# Designing a nanobody against a Eubacteriales phosphoesterase

The target is a phosphoesterase from Eubacteriales: MKILILSDSHGHHDLVRRAIGQEAPIDMLIHAGDVEGDLDQILGSGRDYEVCAVAGNMDWLDKLEDELCFAAGDHHVIYLSHGHRLGVHGGTRRLVERAKELGADIAVYGHTHIPDYGTENGITVINPGSVAKPRQEGWKKSYAVLTIGDDGTMDVRFKYLPRQPFF

The starting binder is a nanobody, numbered sequentially rather than by an antibody scheme: QVQLVESGGGLVQAGGSLRLSCAASGSISDFALMGWYRQAPGKQREVVATSSISGTINYADSVKGRFTISRDNDKNTVDLQMNNLKPEDTADYYCRAIPRRPSRSGNDYWGQGTQVTVSS

The two are predicted to dock like this:
């Protein structure tokens, strides 16, 4: 199972589509918030992958939930939140506590524009960074690819979009 | 849409047993996870037991050896057999189901709850 994880696209819909194109085929797209647009219009119809997305602090449309909890294959449950209401700039403790309350073993968040990957209290924590507006040194636009094997083995890889010359 | 309906709650003496039952009805019949959660007065909601479609079962440490979760995929039911009940098990018990096929909304479903009271 191949899951594309990205966040904080802030209206740069072309970069969302480019990340999908680079990783296709995928089974699922996760958008951890601050889309600033309509995902159905951005992604179009006729796609063959599942979409899980949450509202960030810059999303004003009522089409997105503030948090989601969903299956990833037969072995994992993902808690998805943008993180802005969980104080993620100060650390992931509250995010991990919420994930545990909901029976998740993976927590995905955004908001910081900085990639993060680790394990805290048995919860795998993933922040893909910003696909559009990175804040880490090097200014690299980032996303993550989560691959889950048939036995539930996880592989998380961070990937980067090159600085895009103007077309 | 899915509706989850719990039954089997009530008043029981400490050391007694109850069986909770949850039935899922609606347009979705393929669930990756079904389980039981509880919320005691003044506490946060906590996981009690979960059963995945692969047959993986997890229990909270506080209920291991006393509670047994069972799932019937054909009937889309999840039951919780609760033995050797303690006053600390007093809570509202909630059924939860997560569809196998996630959507943008997530489709995380909760029942209305059933009250369990364990008297000393």
């Amino acid at each position: 199972m191949k899951i594309l994880i990205l966040s904080d696209s802030h209206g740069h819909h072309d970069l969302v589509r480019r990340a999908i194109g680079q990783e296709a085929p995928i089974d699922m797209l996760i958008h951890a918030g601050d889309v600033e647009g309509d995902l159905d219009q951005i992604l179009g119809s006729g796609r063959d992958y599942e979409v899980c997305a949450v509202a960030g602090n810059m999303d004003w449309l009522d089409k997105l939930e503030d948090e989601l909890c969903f299956a990833a294959g037969d072995h994992h449950v993902i808690y998805l939140s943008h993180g802005h209401r969980l104080g993620v700039h100060g650390g992931t403790r509250r995010l991990v506590e919420r994930a545990k309350e909901l029976g998740a073993d993976i927590a995905v968040y955004g908001h910081t524009h900085i990639p993060d990957y680790g394990t805290e209290n048995g919860i795998t924590v993933i922040n893909p960074g910003s696909v559009a507006k990175p804040r880490q040194e090097g200014w690299k636009k980032s996303y993550a690819v989560l691959t889950i094997g048939d036995d539930g083995t996880m592989d998380v890889r961070f990937k980067y979009l090159p600085r895009q010359p103007f077309f | 849409q899915v509706q989850l309906v719990e039954s089997g709650g009530g008043l029981v003496q400490a050391g007694g047993s109850l069986r909770l039952s949850c039935a899922a009805s609606g347009s979705i019949s393929d669930f990756a996870l079904m389980g039981w959660y509880r919320q005691a007065p003044g506490k946060q909601r906590e996981v009690v037991a979960t059963s995945s479609i692969s047959g993986t079962i997890n229990y909270a440490d506080s209920v291991k050896g006393r509670f047994t979760i069972s799932r019937d995929n054909d009937k889309n039911t999840v039951d919780l057999q609760m033995n050797n009940l303690k006053p600390e098990d007093t809570a509202d018990y909630y059924c939860r189901a997560i569809p196998r096929r996630p959507s943008r909304s997530g489709n995380d479903y909760w029942g209305q709850g059933t009250q369990v009271t364990v008297s000393s």

Every structure and every change in binding below is a computer prediction, not a lab measurement.

## CDR2, CDR3 and the target's strands

Problem: What happens when the binder's CDR3 takes the mutation I98->A?

Solution: Predicted binding is far weaker, and the starting design remains the running best. I98 packs against the target's F70 and V77, both hydrophobic strand residues. With alanine there is no reliable pose to inspect, but a lone methyl group is probably too small to cover that surface.

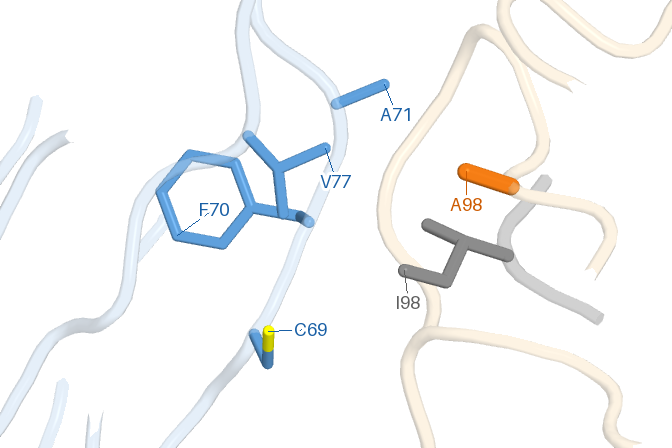
I98->A beside the target's F70, A71 and V77, with the old side chain in gray, the new one in orange and target residues in blue. In every panel, a dashed line is a polar contact in that particular model; the description keeps to bonds found in a majority of the models.

Problem: How does I53->S, in the binder's CDR2, compare with the starting design?

Solution: It is expected to enhance affinity and becomes the running best. I53 rests against D74, an acidic loop residue of the target. Serine makes no lasting contact of its own, but the pose shifts and the binder's S54 gains a hydrogen bond to D74. Removing a greasy group from beside a carboxylate may let a polar neighbor approach.

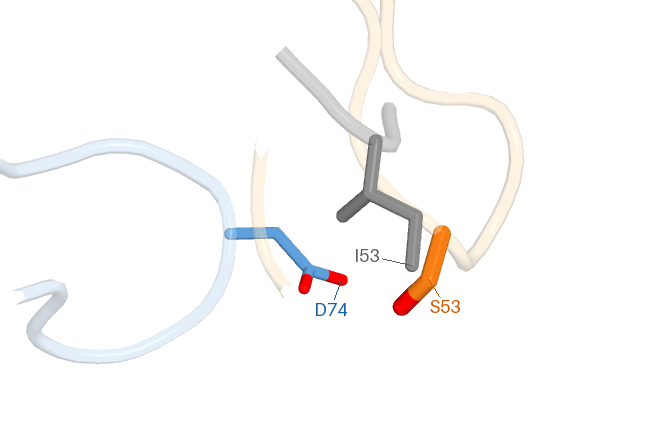
I53->S, shown with the target's D74.

Problem: With S53 in place, what does D108->V do in the binder's CDR3?

Solution: This mutation is expected to hurt, so D108 stays. The aspartate only grazes the target's C69, while valine packs against it. The contacts do not explain the loss, a reminder that extra packing need not improve a design.

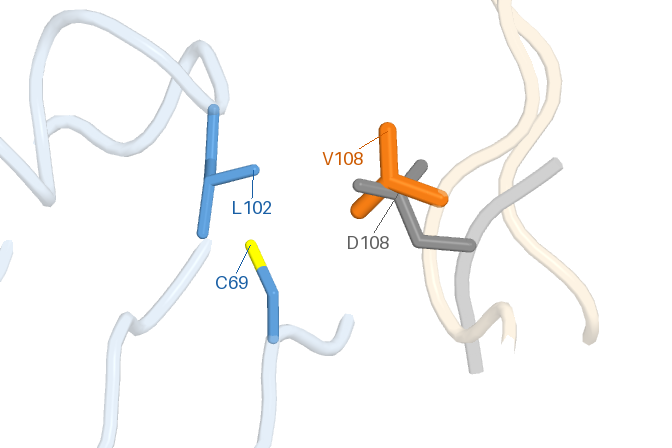
D108->V near the target's C69 and L102.

Problem: Back in the binder's CDR2, what is the effect of S52->L?

Solution: Predicted binding is stronger, making I53->S/S52->L the running best. S52 packs against the target's D74, whereas leucine only brushes D74, H75 and V77. The pose shifts again, and the binder's S53 now packs against D74 and hydrogen-bonds to it. Its neighbor S54 trades the bond it gained earlier for a backbone-to-backbone one with D74. Leucine seems to act mainly by changing how the loop sits.

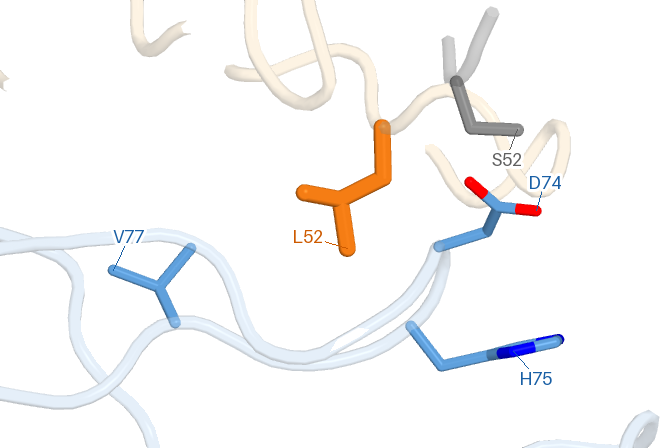
S52->L with the target's D74, H75 and V77.

Problem: How does an aromatic ring fare in the binder's CDR3, through I98->Y?

Solution: The mutant is expected to reduce affinity sharply and is dropped. In the running best, I98 packs against the target's F70, A71 and V77. Tyrosine keeps F70 and A71 but loses V77. The binder's R101 also loses its salt bridge to the target's E50, and the binder's P102 leaves the target's M28. A new backbone hydrogen bond between the binder's V47 and the target's E101 does not compensate. Taken with alanine, this suggests a site that needs a medium-sized hydrophobic side chain.

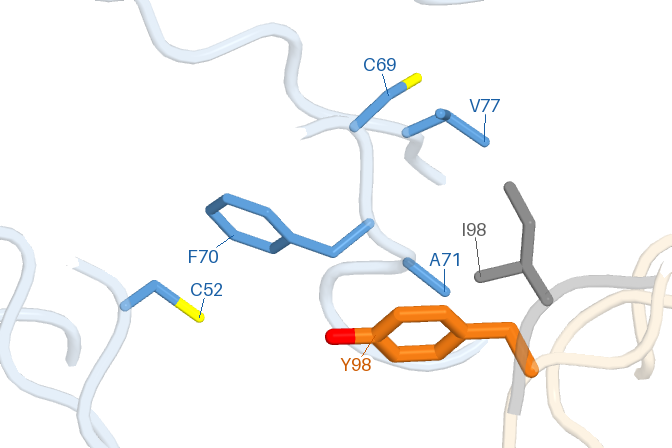
I98->Y among the target's C52, F70, A71 and V77.

## Around the target's L102 and D74

Problem: What follows from R96->L, at the base of the binder's CDR3?

Solution: Predicted binding is much weaker, so R96 is kept. Arginine packs against the target's helix residue L102 and hydrogen-bonds to its backbone. Leucine preserves the packing, but its side chain cannot donate a hydrogen bond. The binder's A32 and L33 pick up contacts, while its S53 lets go of the target's D74 and its I98 leaves the target's F70. The arginine's bond may hold the wider interface in register.

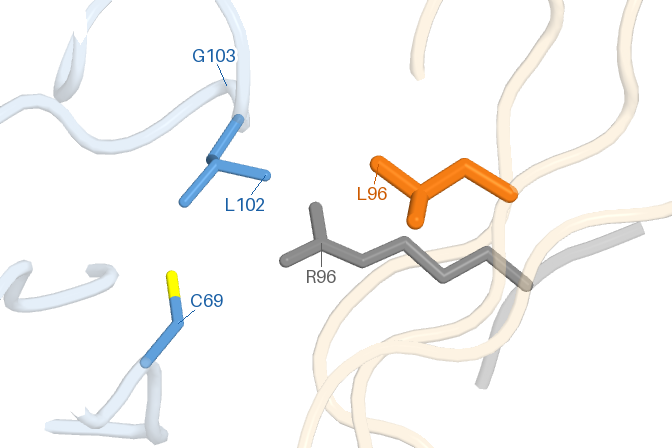
R96->L beside the target's C69, L102 and G103.

Problem: Does S54->H, in the binder's CDR2, change the picture?

Solution: It is expected to reduce affinity, and the running best stands. Like serine, histidine packs against the target's D74 and H75 and hydrogen-bonds to the D74 backbone, but the backbone-to-backbone bond disappears. The binder's S53 stops packing on D74, and its R104 loses a backbone bond to the target's V51. Despite added packing from the binder's L33 and Y37, the ring appears too bulky for the close approach serine allows.

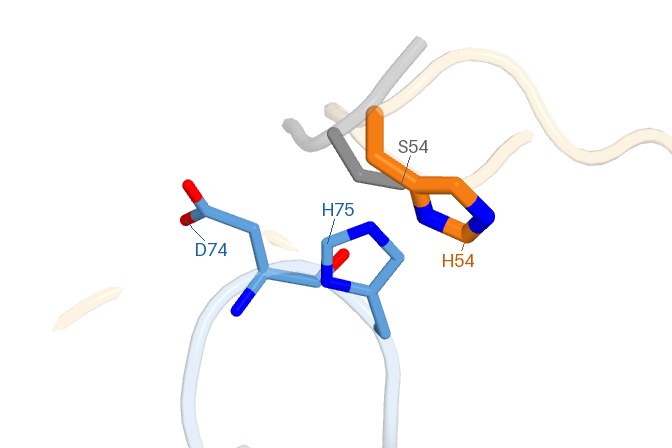
S54->H with the target's D74 and H75.

Problem: What about a short, branched side chain in the binder's CDR3, with R96->V?

Solution: This is expected to hurt badly and is not carried forward. The mutant has no dependable pose, so its contacts cannot be read. Valine, like leucine, lacks the reach and the hydrogen-bond donors that arginine brings to the backbone of the target's L102, which could account for both results.

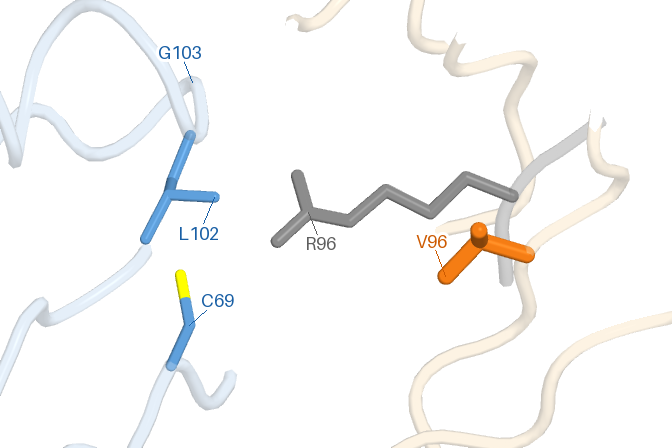
R96->V near the target's C69, L102 and G103.

Problem: Further along the binder's CDR3, how does R100->N perform?

Solution: Predicted binding is far weaker, and the arginine stays. R100 forms a salt bridge with the target's D74, the same residue CDR2 gathers around. With asparagine the complex has no trustworthy pose. A shorter, neutral amide cannot make a salt bridge, so that pairing is probably an anchor.

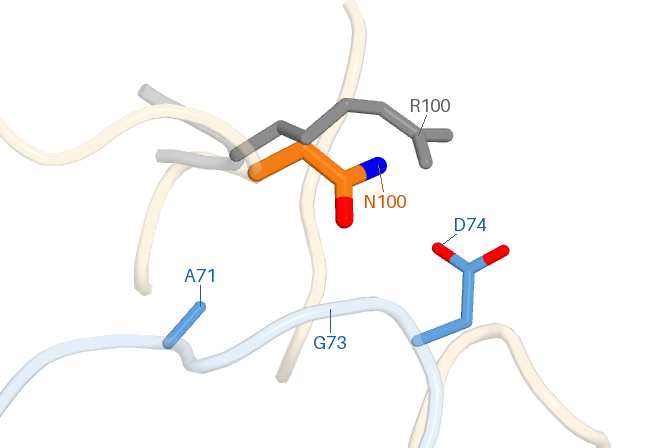
R100->N alongside the target's A71, G73 and D74.

Problem: What does one extra methyl group do in the binder's CDR2, through S54->T?

Solution: A large drop in affinity is expected, so S54 is retained. Threonine still packs against the target's D74 and H75 but loses serine's hydrogen bonds to the D74 backbone. The binder's S53 also loses its bond and packing with D74. Threonine branches right next to the main chain, which may disturb this snug arrangement even more than histidine does.

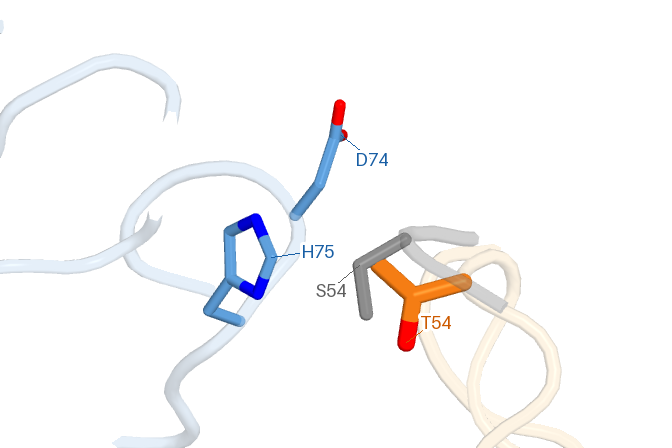
S54->T next to the target's D74 and H75.

## The middle of CDR3 and the start of CDR2

Problem: What comes of P102->L in the binder's CDR3?

Solution: The mutation is expected to hurt, leaving the running best unchanged. Proline packs against the target's M28, C52 and F70. Leucine keeps M28 and F70 but swaps C52 for E50, while the binder's R101 loses its salt bridge to that glutamate. Proline's compact, rigid ring may both fit the patch and keep the neighboring arginine aimed at its partner.

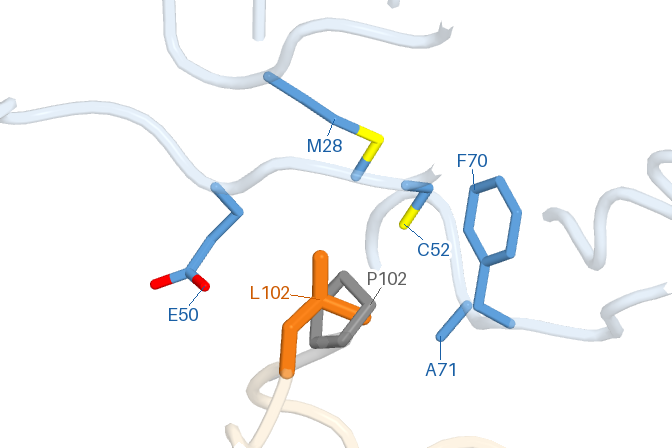
P102->L among the target's M28, E50, C52 and F70.

Problem: How does a polar side chain do in the binder's CDR2, with L52->N?

Solution: Predicted binding is much weaker, and leucine stays. L52 touches the target's D74, H75 and V77 only lightly, whereas asparagine hydrogen-bonds to the D74 backbone. However, the binder's S54 loses its own bonds to that backbone, and its S53 stops packing on D74. Both polar residues tried here, serine and asparagine, engage D74 directly and trail leucine, perhaps because they compete with their neighbors for it.

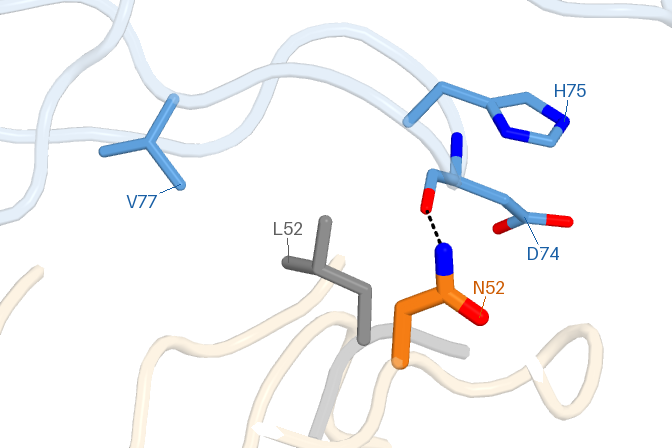
L52->N with the target's D74, H75 and V77.

## CDR3 along the target's E50 to L68

Problem: Late in the binder's CDR3, what is the result of N107->W?

Solution: Tryptophan is expected to enhance affinity, and I53->S/S52->L/N107->W becomes the running best. N107 packs against the target's F70, while W107 lies against C52 and L68. Some contacts go: the binder's I98 leaves the target's A71, its R101 stops packing on E50, and its R104 loses the backbone bond to V51. Covering hydrophobic strand residues with a broad indole ring plausibly outweighs those losses.

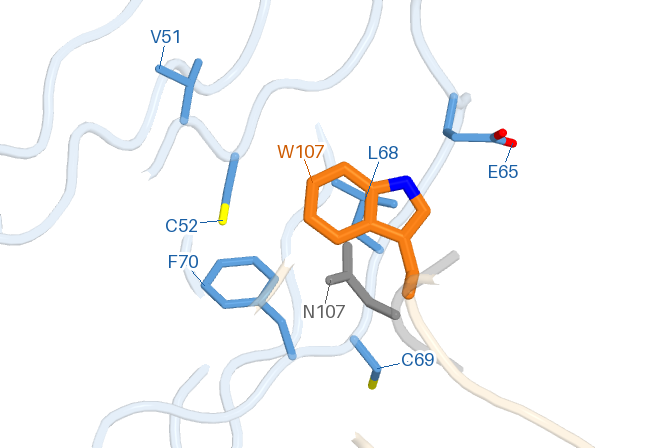
W107 replacing N107 near the target's C52, E65, L68 and F70.

Problem: At the same binder position, what does W107->E do?

Solution: It is expected to reduce affinity greatly, so W107 is carried forward. Glutamate gives up the packing on the target's C52 and L68 and finds no stable partner. A carboxylate is costly to bury on a nonpolar surface, and the target's nearby E65 may repel it too.

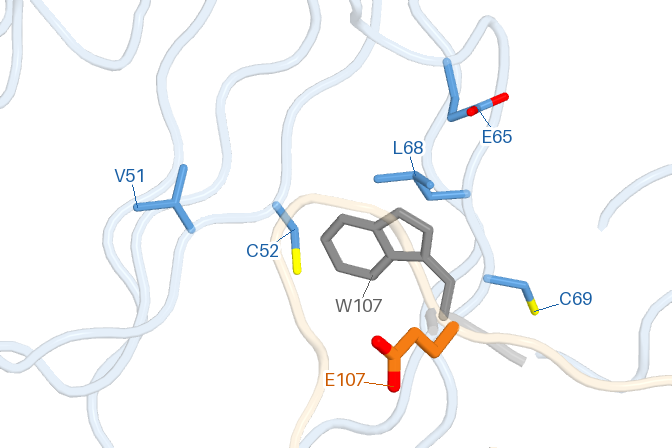
W107->E near the target's C52, E65 and L68.

Problem: How does the binder respond to R104->Y in CDR3?

Solution: Predicted binding is far weaker, and R104 remains. Arginine forms a salt bridge with D40 in a target helix, despite lying near the target's positively charged R47. Tyrosine holds no consistent contact. As with R96->L, the binder's A32 and L33 gain packing while its S53 and I98 lose the target's D74 and F70, respectively. The salt bridge seems to steady the whole pose, which matters more than relieving the nearby repulsion.

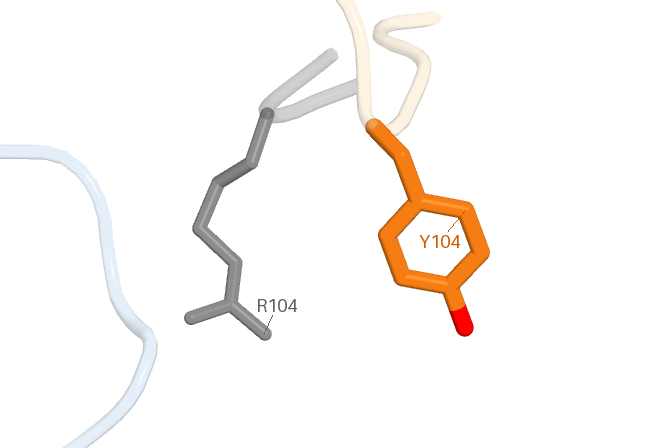
R104->Y with the old binder laid onto the new pose and no target residue close enough to draw.

Problem: What if one positive charge replaces another in the binder's CDR3, with R101->K?

Solution: Predicted binding is about the same, and the running best keeps R101. Arginine forms a salt bridge with the target's E50, which lysine barely reaches, and the binder's L33 gains packing on the target's V77. Either this bridge is not essential, or the retained charge and new packing make up for it.

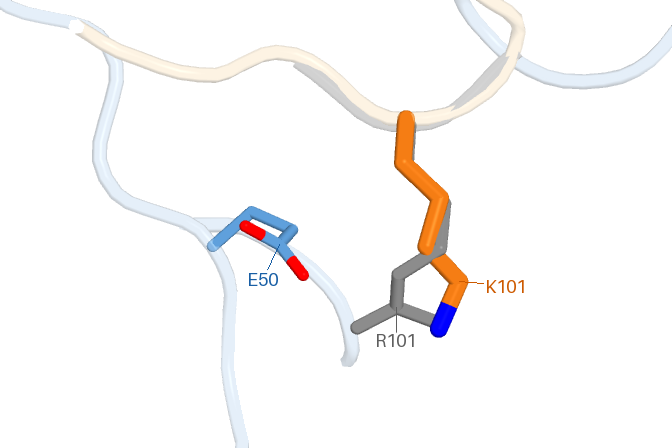
R101->K beside the target's E50.

## The whole interface

The best design overall is I53->S/S52->L/N107->W, with a confidently modelled interface and much stronger predicted binding than the start: QVQLVESGGGLVQAGGSLRLSCAASGSISDFALMGWYRQAPGKQREVVATSLSSGTINYADSVKGRFTISRDNDKNTVDLQMNNLKPEDTADYYCRAIPRRPSRSGWDYWGQGTQVTVSS

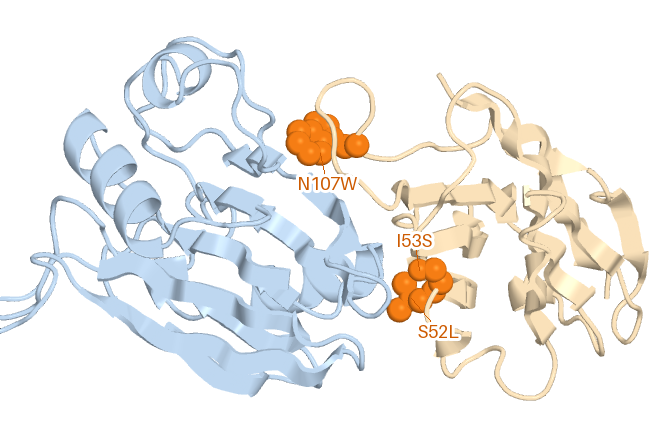
The final complex, with the target in pale blue, the binder in pale orange and the side chains that differ from the start as orange spheres.

On the target's strands, the predictions favor well-fitted hydrophobic side chains from CDR3. I98 covers the target's F70 and V77, P102 meets M28, C52 and F70, and W107 lies on C52 and L68. Avoid a much smaller or larger residue at binder position 98, leucine at 102 and an acid at 107.

Around that patch, they favor long, positively charged side chains. The binder's R100 pairs with the target's D74 and its R104 with D40, while its R96 joins framework residue Y37 in hydrogen-bonding to the backbone of the target's L102. Every neutral replacement tried for these arginines carries a large predicted cost. Binder position 101, facing the target's E50, accepts arginine or lysine.

At the target's D74 loop, the predictions favor small serines at binder positions 53 and 54, with a nonpolar L52 that packs on the target's H75 in the final model. Avoid bulk or branching at 54 and polar side chains at 52. They also favor keeping the binder's D108 over valine, although its contacts do not show why.